Designing a minibinder for a bacterial GIY-YIG domain

This site on a bacterial GIY-YIG domain-containing protein mixes lysines and arginines with aromatic and aliphatic side chains. A binder has to cover the nonpolar surface while leaving each nearby charge either a partner or access to water.

The target sequence is: MNYVYILKCVDGTLYTGWTNNLEKRLKAHSSGKGAKYTRCRLPVELVYYEVYEDKISAMKREYEIKKLKRNEKLELIKK

The 72-residue starting minibinder is: GQDEDEEEDEADDIIDDFIEEIQDNPNPEVIRRIFRRGRRAARRFKNKRVRRFFIIRVIIIAIAALKKIEKN

The predicted pose of the binder on its target:
């Protein structure tokens, strides 16, 4: 399974990522080993995710979400 | 293992940087440089899955960004 997810960082900013193992990747972020963006903004919280069988669809969605403005990301999270 | 986790981190960092660069200066020259930099960066990944997934993500970004420019 492929996951596209949003983390809420300590400064209130939102980080979008892609992974094929959500639990493992979340542990990496929270332990200070994830991407540079989140390592500098710990703690982080999973606030949204989507699941895809197809990795291309998931990677396209990752880019779509990363381009969204903050208010648009917040609308996804509310749903 | 540990090496694979570190390469996943590096791949995400590079993708984040590329997207920011496009957002700052959305023009074909920037996109071409990002594609070249992406291909060069991919050669450094030892893990085949990380490399393959990274290349796909770079291609998706480049195509989507070029389509937006051509439409405008």
């Amino acid at each position: 399974m492929n996951y596209v997810y949003i983390l809420k960082c300590v400064d209130g900013t939102l980080y979008t990522g892609w992974t094929n193992n959500l639990e493992k990747r979340l542990k990496a972020h929270s332990s200070g080993k994830g991407a540079k963006y989140t390592r500098c903004r710990l703690p982080v919280e999973l606030v949204y995710y989507e699941v895809y069988e197809d990795k291309i669809s998931a990677m396209k969605r990752e880019y779509e979400i990363k381009k969204l403005k903050r208010n648009e990301k917040l609308e996804l999270i509310k749903k | 293992g540990q090496d694979e986790d570190e390469e996943e981190d590096e791949a995400d960092d590079i993708i984040d940087d590329f997207i920011e660069e496009i957002q700052d200066n959305p023009n074909p020259e920037v996109i071409r440089r990002i594609f070249r930099r992406g291909r060069r960066a991919a050669r450094r990944f030892k893990n085949k899955r990380v490399r393959r997934f990274f290349i796909i993500r770079v291609i998706i970004i480049a195509i989507a960004a070029l389509k937006k420019i051509e439409k405008n």

All structures and binding outcomes here are computed, and none has been checked by experiment.

The binder meets the target through acidic residues on helix 1 and mostly hydrophobic ones on helix 3. Each candidate is compared with the working design, meaning the best one so far.

The first candidate makes the replacement F53D in helix 3, and predicted binding improves. The phenylalanine rests against the target's Trp18, Lys55 and Met59. Aspartate keeps those neighbours and adds a salt bridge to Lys55, so charge pairing probably suits this spot better than an aromatic ring. F53D is carried forward.

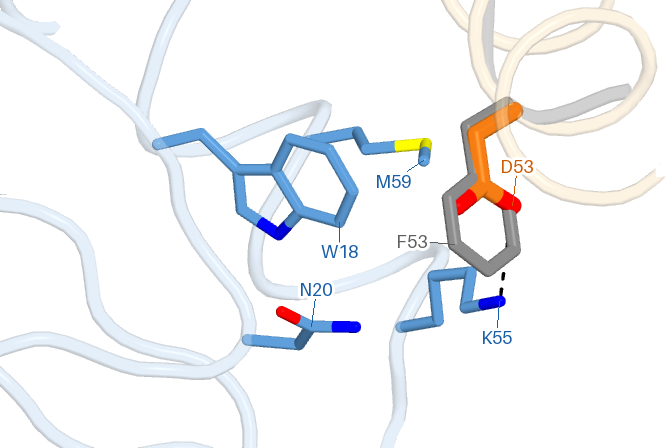
F53D beside target Trp18, Lys55 and Met59, with the old side chain gray, the new one orange and target residues blue. Dashes in these pictures mark polar contacts in a single prediction; the text counts only contacts that most of the models share.

Introduced into helix 1, D9A produces a gain in predicted binding. Alanine gives up a salt bridge to target Arg25 and a hydrogen bond to the backbone of target Gly34, but still lies against that glycine. Elsewhere, contact with target Ile56 passes from binder Ile56 to Ile60. Perhaps the aspartate's polar bonds do not repay the cost of stripping away its water. D9A joins the working design.

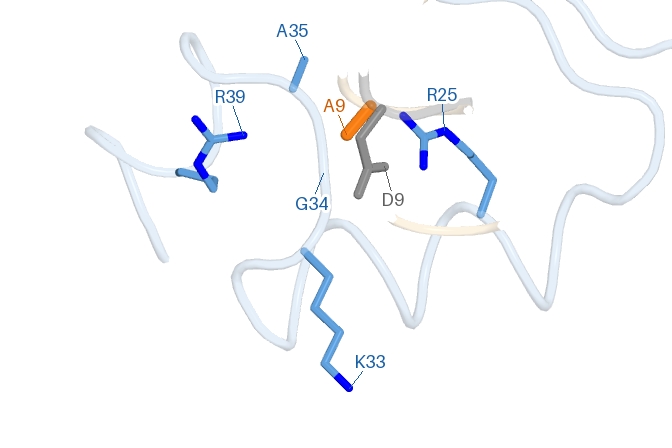
D9A near target Arg25, Gly34 and Ala35.

With F18Y in helix 1 and V30T and R36Q in helix 2, predicted affinity is essentially unaltered. None of these positions engages the target consistently, before or after, and the replacements are set aside.

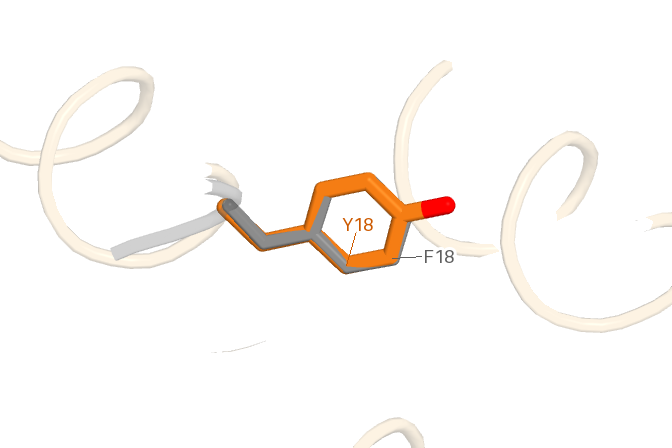
F18Y, with no target residue near enough to draw.

The candidate combining E4P in helix 1 with R49S and I60V in helix 3 is predicted to be affinity-neutral. Proline loses the salt bridge to target Lys24, and serine loses a glancing contact with target Asn20. The shorter Val60 still meets the target's Met59 and Lys60 but no longer its Ile56. Together these losses seem tolerable, but nothing is adopted.

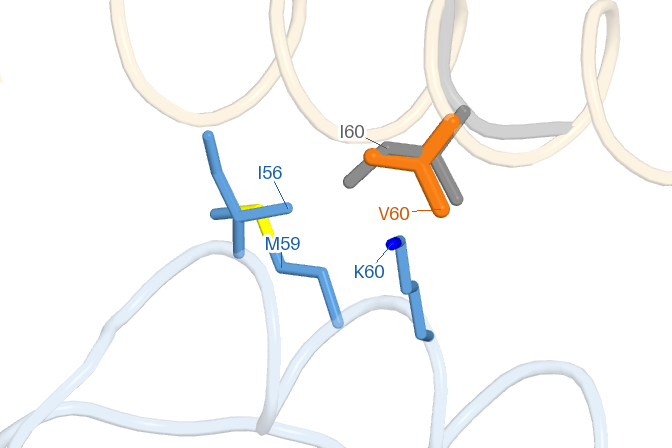
I60V beside target Ile56, Met59 and Lys60.

Next comes D5S in helix 1, and the computed outcome is no real change in binding. The salt bridge to target Lys24 gives way to faint contacts with Lys24, Arg25 and Lys33. A charge pair near a helix end may be worth little when water competes for both partners. Asp5 stays.

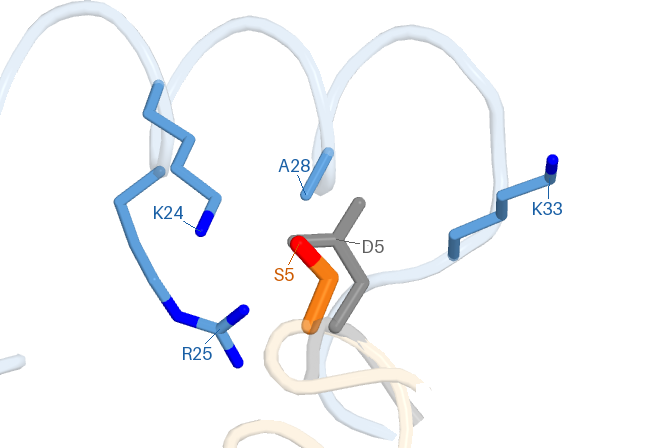
D5S near target Lys24, Arg25 and Lys33.

Putting G1S at the N-terminus, E4Y in helix 1 and R49M in helix 3 produces no net change in modelled binding. None of the new residues settles against the target. The bridge to target Lys24 and the brush with Asn20 are again lost without evident cost, and the working design stands.

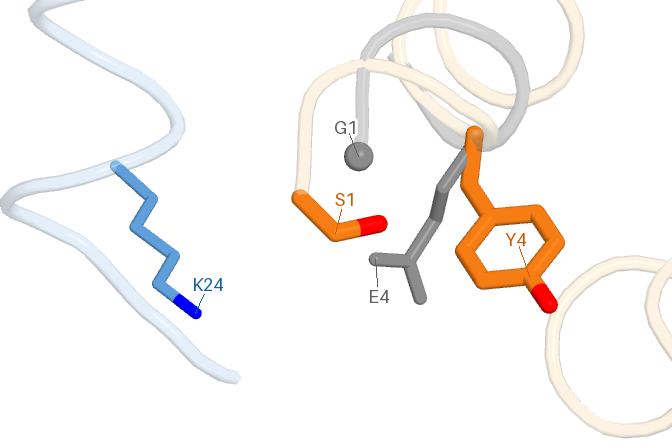
E4Y and G1S, shown with target Lys24.

Predicted affinity is compromised by D16N in helix 1 together with D53S and I61V in helix 3. Asp16 sits against target Tyr15, hydrogen bonds to it and pairs with Lys66, whereas asparagine manages only a hydrogen bond to Lys66. Ser53 keeps target Trp18 but loses Met59 and the bridge to Lys55. Val61 still meets target Tyr63, while binder Ile60 slips off target Ile56. Removing the lysines' acidic partners is a likely cause, although no replacement is isolated. All are dropped.

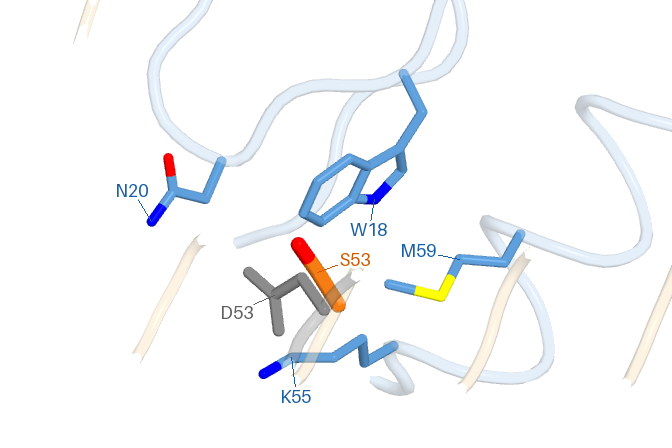
D53S among target Trp18, Lys55 and Met59.

The candidate with D12K and I19V in helix 1 and A64L in helix 3 is predicted to be strongly affinity-reducing. Asp12 pairs with target Arg25, and lysine puts a positive charge beside that arginine instead, though it also hydrogen bonds to the backbone of target Trp18. Val19 keeps target Tyr63 and Lys66, and Leu64 reaches target Lys60 as well as Tyr63. Elsewhere, binder Ala9 leaves target Gly34, binder Asp13 loses a bridge to target Arg39, and binder Lys68 approaches target Lys67. The charge reversal is the natural suspect, but it is not tested alone. The candidate is discarded.

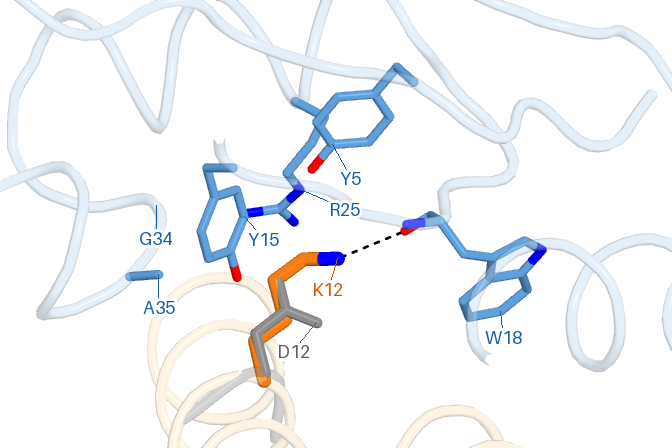
D12K near target Tyr15, Trp18 and Arg25.

The binder next receives I19V in helix 1 with I56M and I60V in helix 3, and predicted binding improves. Binder Ile56 contacts only target Met59, while the longer, flexible methionine also reaches target Ile56, which Val60 gives up. Val19 retains target Tyr63 and Lys66, and the bridge from binder Asp13 to target Arg39 disappears. The hydrophobic side chains may fit better in this arrangement, but the credit belongs to the set. All three are kept.

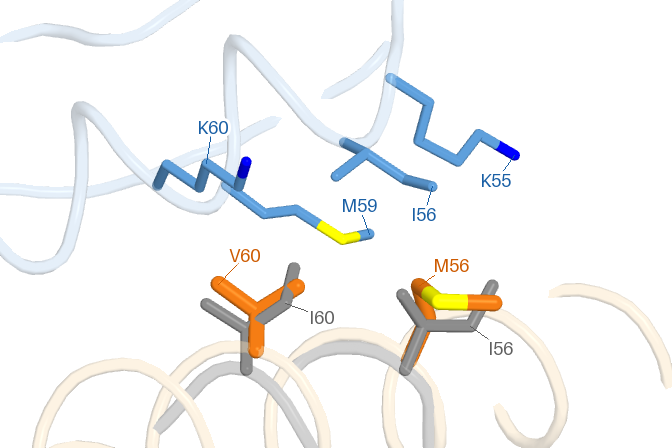
I60V and I56M beside target Ile56, Met59 and Lys60.

Added to this working design, E10I in helix 1 with A64M and E70A in helix 3 produces no net change in expected binding. Positions 10 and 70 make no lasting target contact. Met64 extends beyond target Tyr63 to Lys60 and Glu64, and binder Arg52 is no longer close to target Lys55. These shifts look helpful, so the contacts do not explain the flat result. The set is left out.

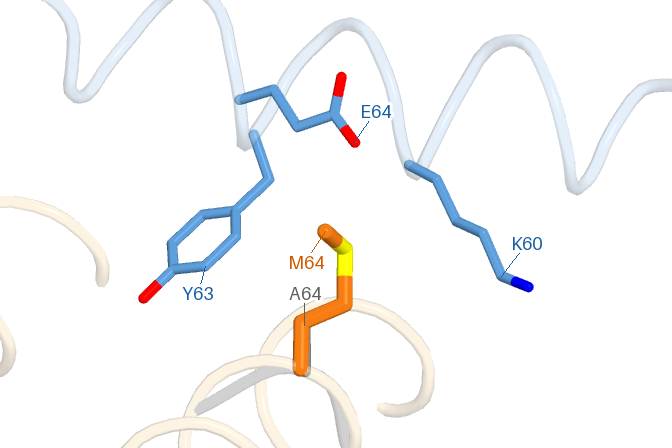
A64M near target Lys60, Tyr63 and Glu64.

For K68E in helix 3, computed affinity is about the same. The lysine has no regular partner, and glutamate gains a salt bridge to target Lys67. Such a pair at the rim probably stays too solvated to matter much. Lys68 remains.

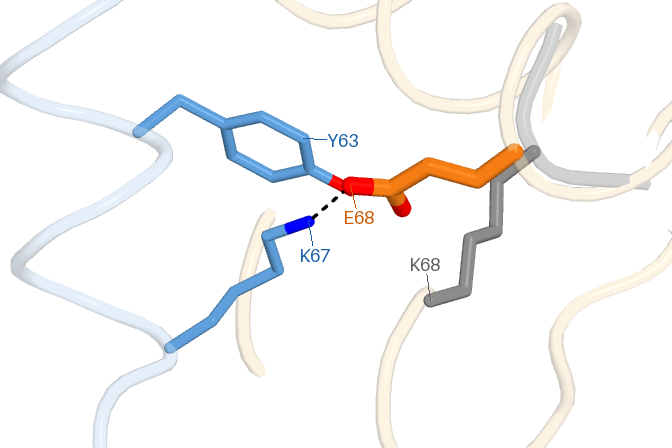
K68E with target Tyr63 and Lys67.

On its own, A64M comes out affinity-neutral in the prediction. Methionine again adds target Lys60 and Glu64 to alanine's contact with Tyr63. Lying across charged side chains may bury too little nonpolar surface to help, and Ala64 is retained.

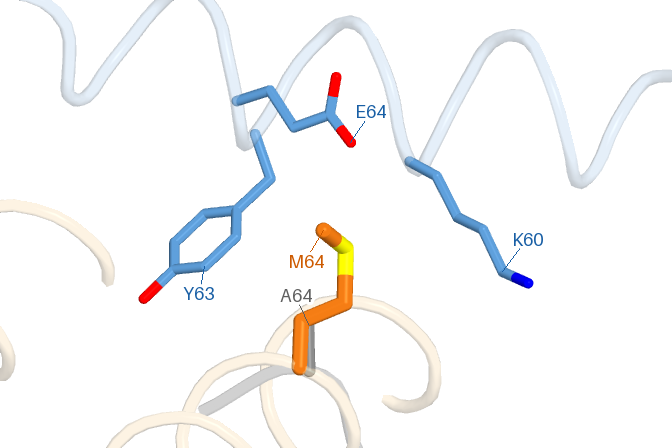
A64M beside the target's Lys60, Tyr63 and Glu64.

Another candidate makes I15V and V19W in helix 1 and A65V in helix 3, and predicted binding declines sharply. Trp19 meets target Tyr63 and Lys66, as valine does, but binder Ile61 loses Tyr63. Position 15 stops grazing target Lys66, and position 65 stops grazing Tyr63. The bulky indole may disturb the packing around that tyrosine, although the other replacements could contribute. None is kept.

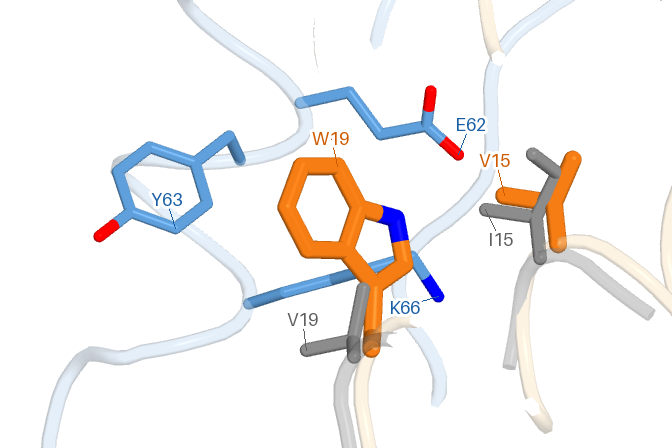
V19W and I15V near target Glu62, Tyr63 and Lys66.

Introduced into helix 2, R32M produces no appreciable change in predicted binding. Neither side chain holds a contact with the target, and Arg32 stays.

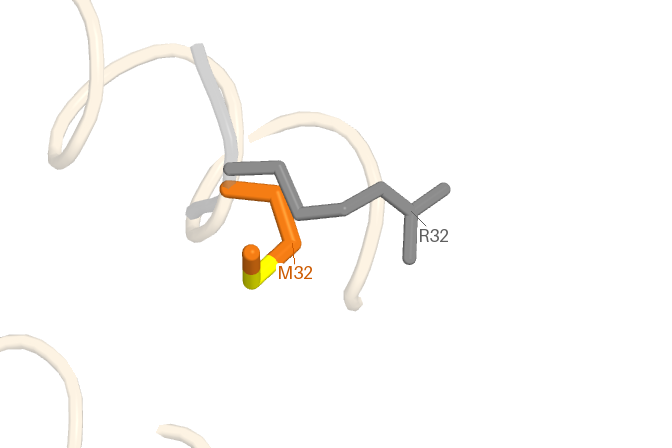
R32M, with no target residue within drawing range.

Modelled affinity for D5E in helix 1 is essentially unaltered. The longer acid trades the bridge to target Lys24 for packing against Ala28 and Lys33. As with serine here, the bridge appears dispensable. The replacement is not adopted.

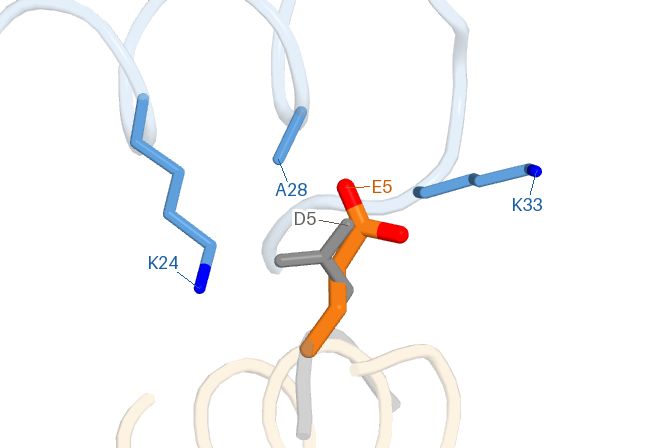
D5E near target Lys24, Ala28 and Lys33.

Q23K, in helix 1, is classed as neutral for predicted affinity. A faint contact with target Lys67 becomes one with Lys66, presumably too marginal for the added charge to count. Gln23 remains.

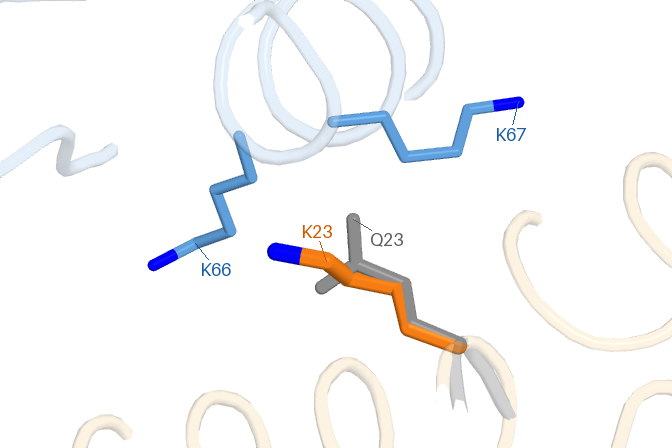
Q23K with target Lys66 and Lys67.

The replacement K71A is made in helix 3, and predicted binding is about the same. Neither residue has a stable target partner, and the working design is unchanged.

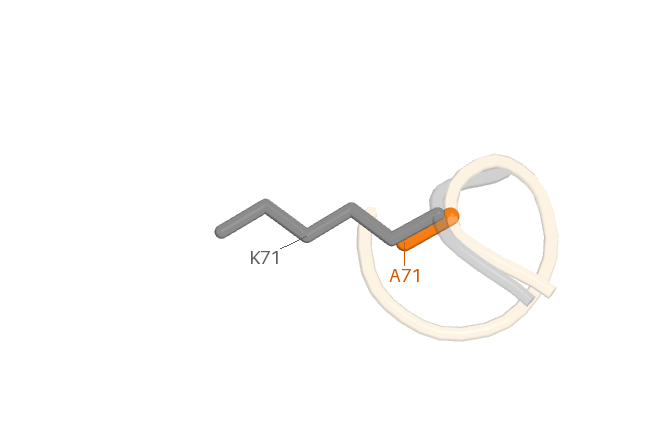
K71A, with no target residue close enough to show.

The best design overall carries D9A, I19V, F53D, I56M and I60V. It is predicted to bind far better than the starting design, with a confidently modelled interface.

Its sequence is: GQDEDEEEAEADDIIDDFVEEIQDNPNPEVIRRIFRRGRRAARRFKNKRVRRDFIMRVIVIAIAALKKIEKN

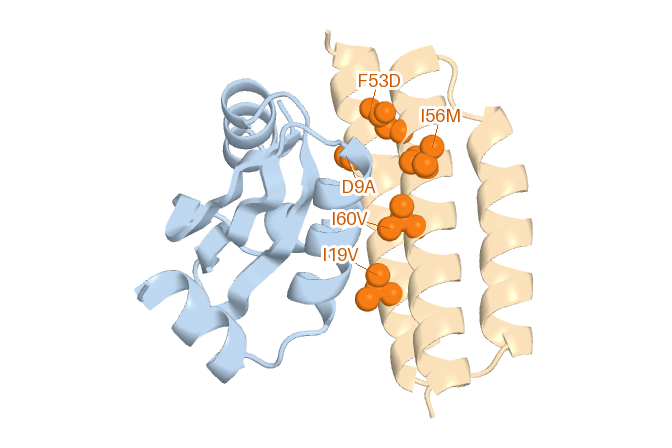
The final complex, with the target pale blue, the binder pale orange and side chains that differ from the start as orange spheres.

The predictions favor acids facing the basic residues in the main body of the site: binder Asp12 with target Arg25, Asp16 with Lys66 and Tyr15, and Asp53 with Lys55. Binder Asp13 hydrogen bonds to the backbone of target Lys36, and binder Arg57 pairs with target Glu62 while lying against Trp18 and Met59. At binder position 9, against target Gly34, a small alanine is preferred even to a salt-bridging acid.

For the nonpolar surface, they favor aliphatic side chains of modest bulk, with binder Met56 and Val60 over target Met59, and binder Val19, Ile61 and Ala64 around target Tyr63. Replacements at the rim or away from the interface make little predicted difference. The things to avoid, each inferred from a candidate with several replacements, are a positive charge at binder position 12, neutralizing the acids at 16 and 53, and a large aromatic at 19.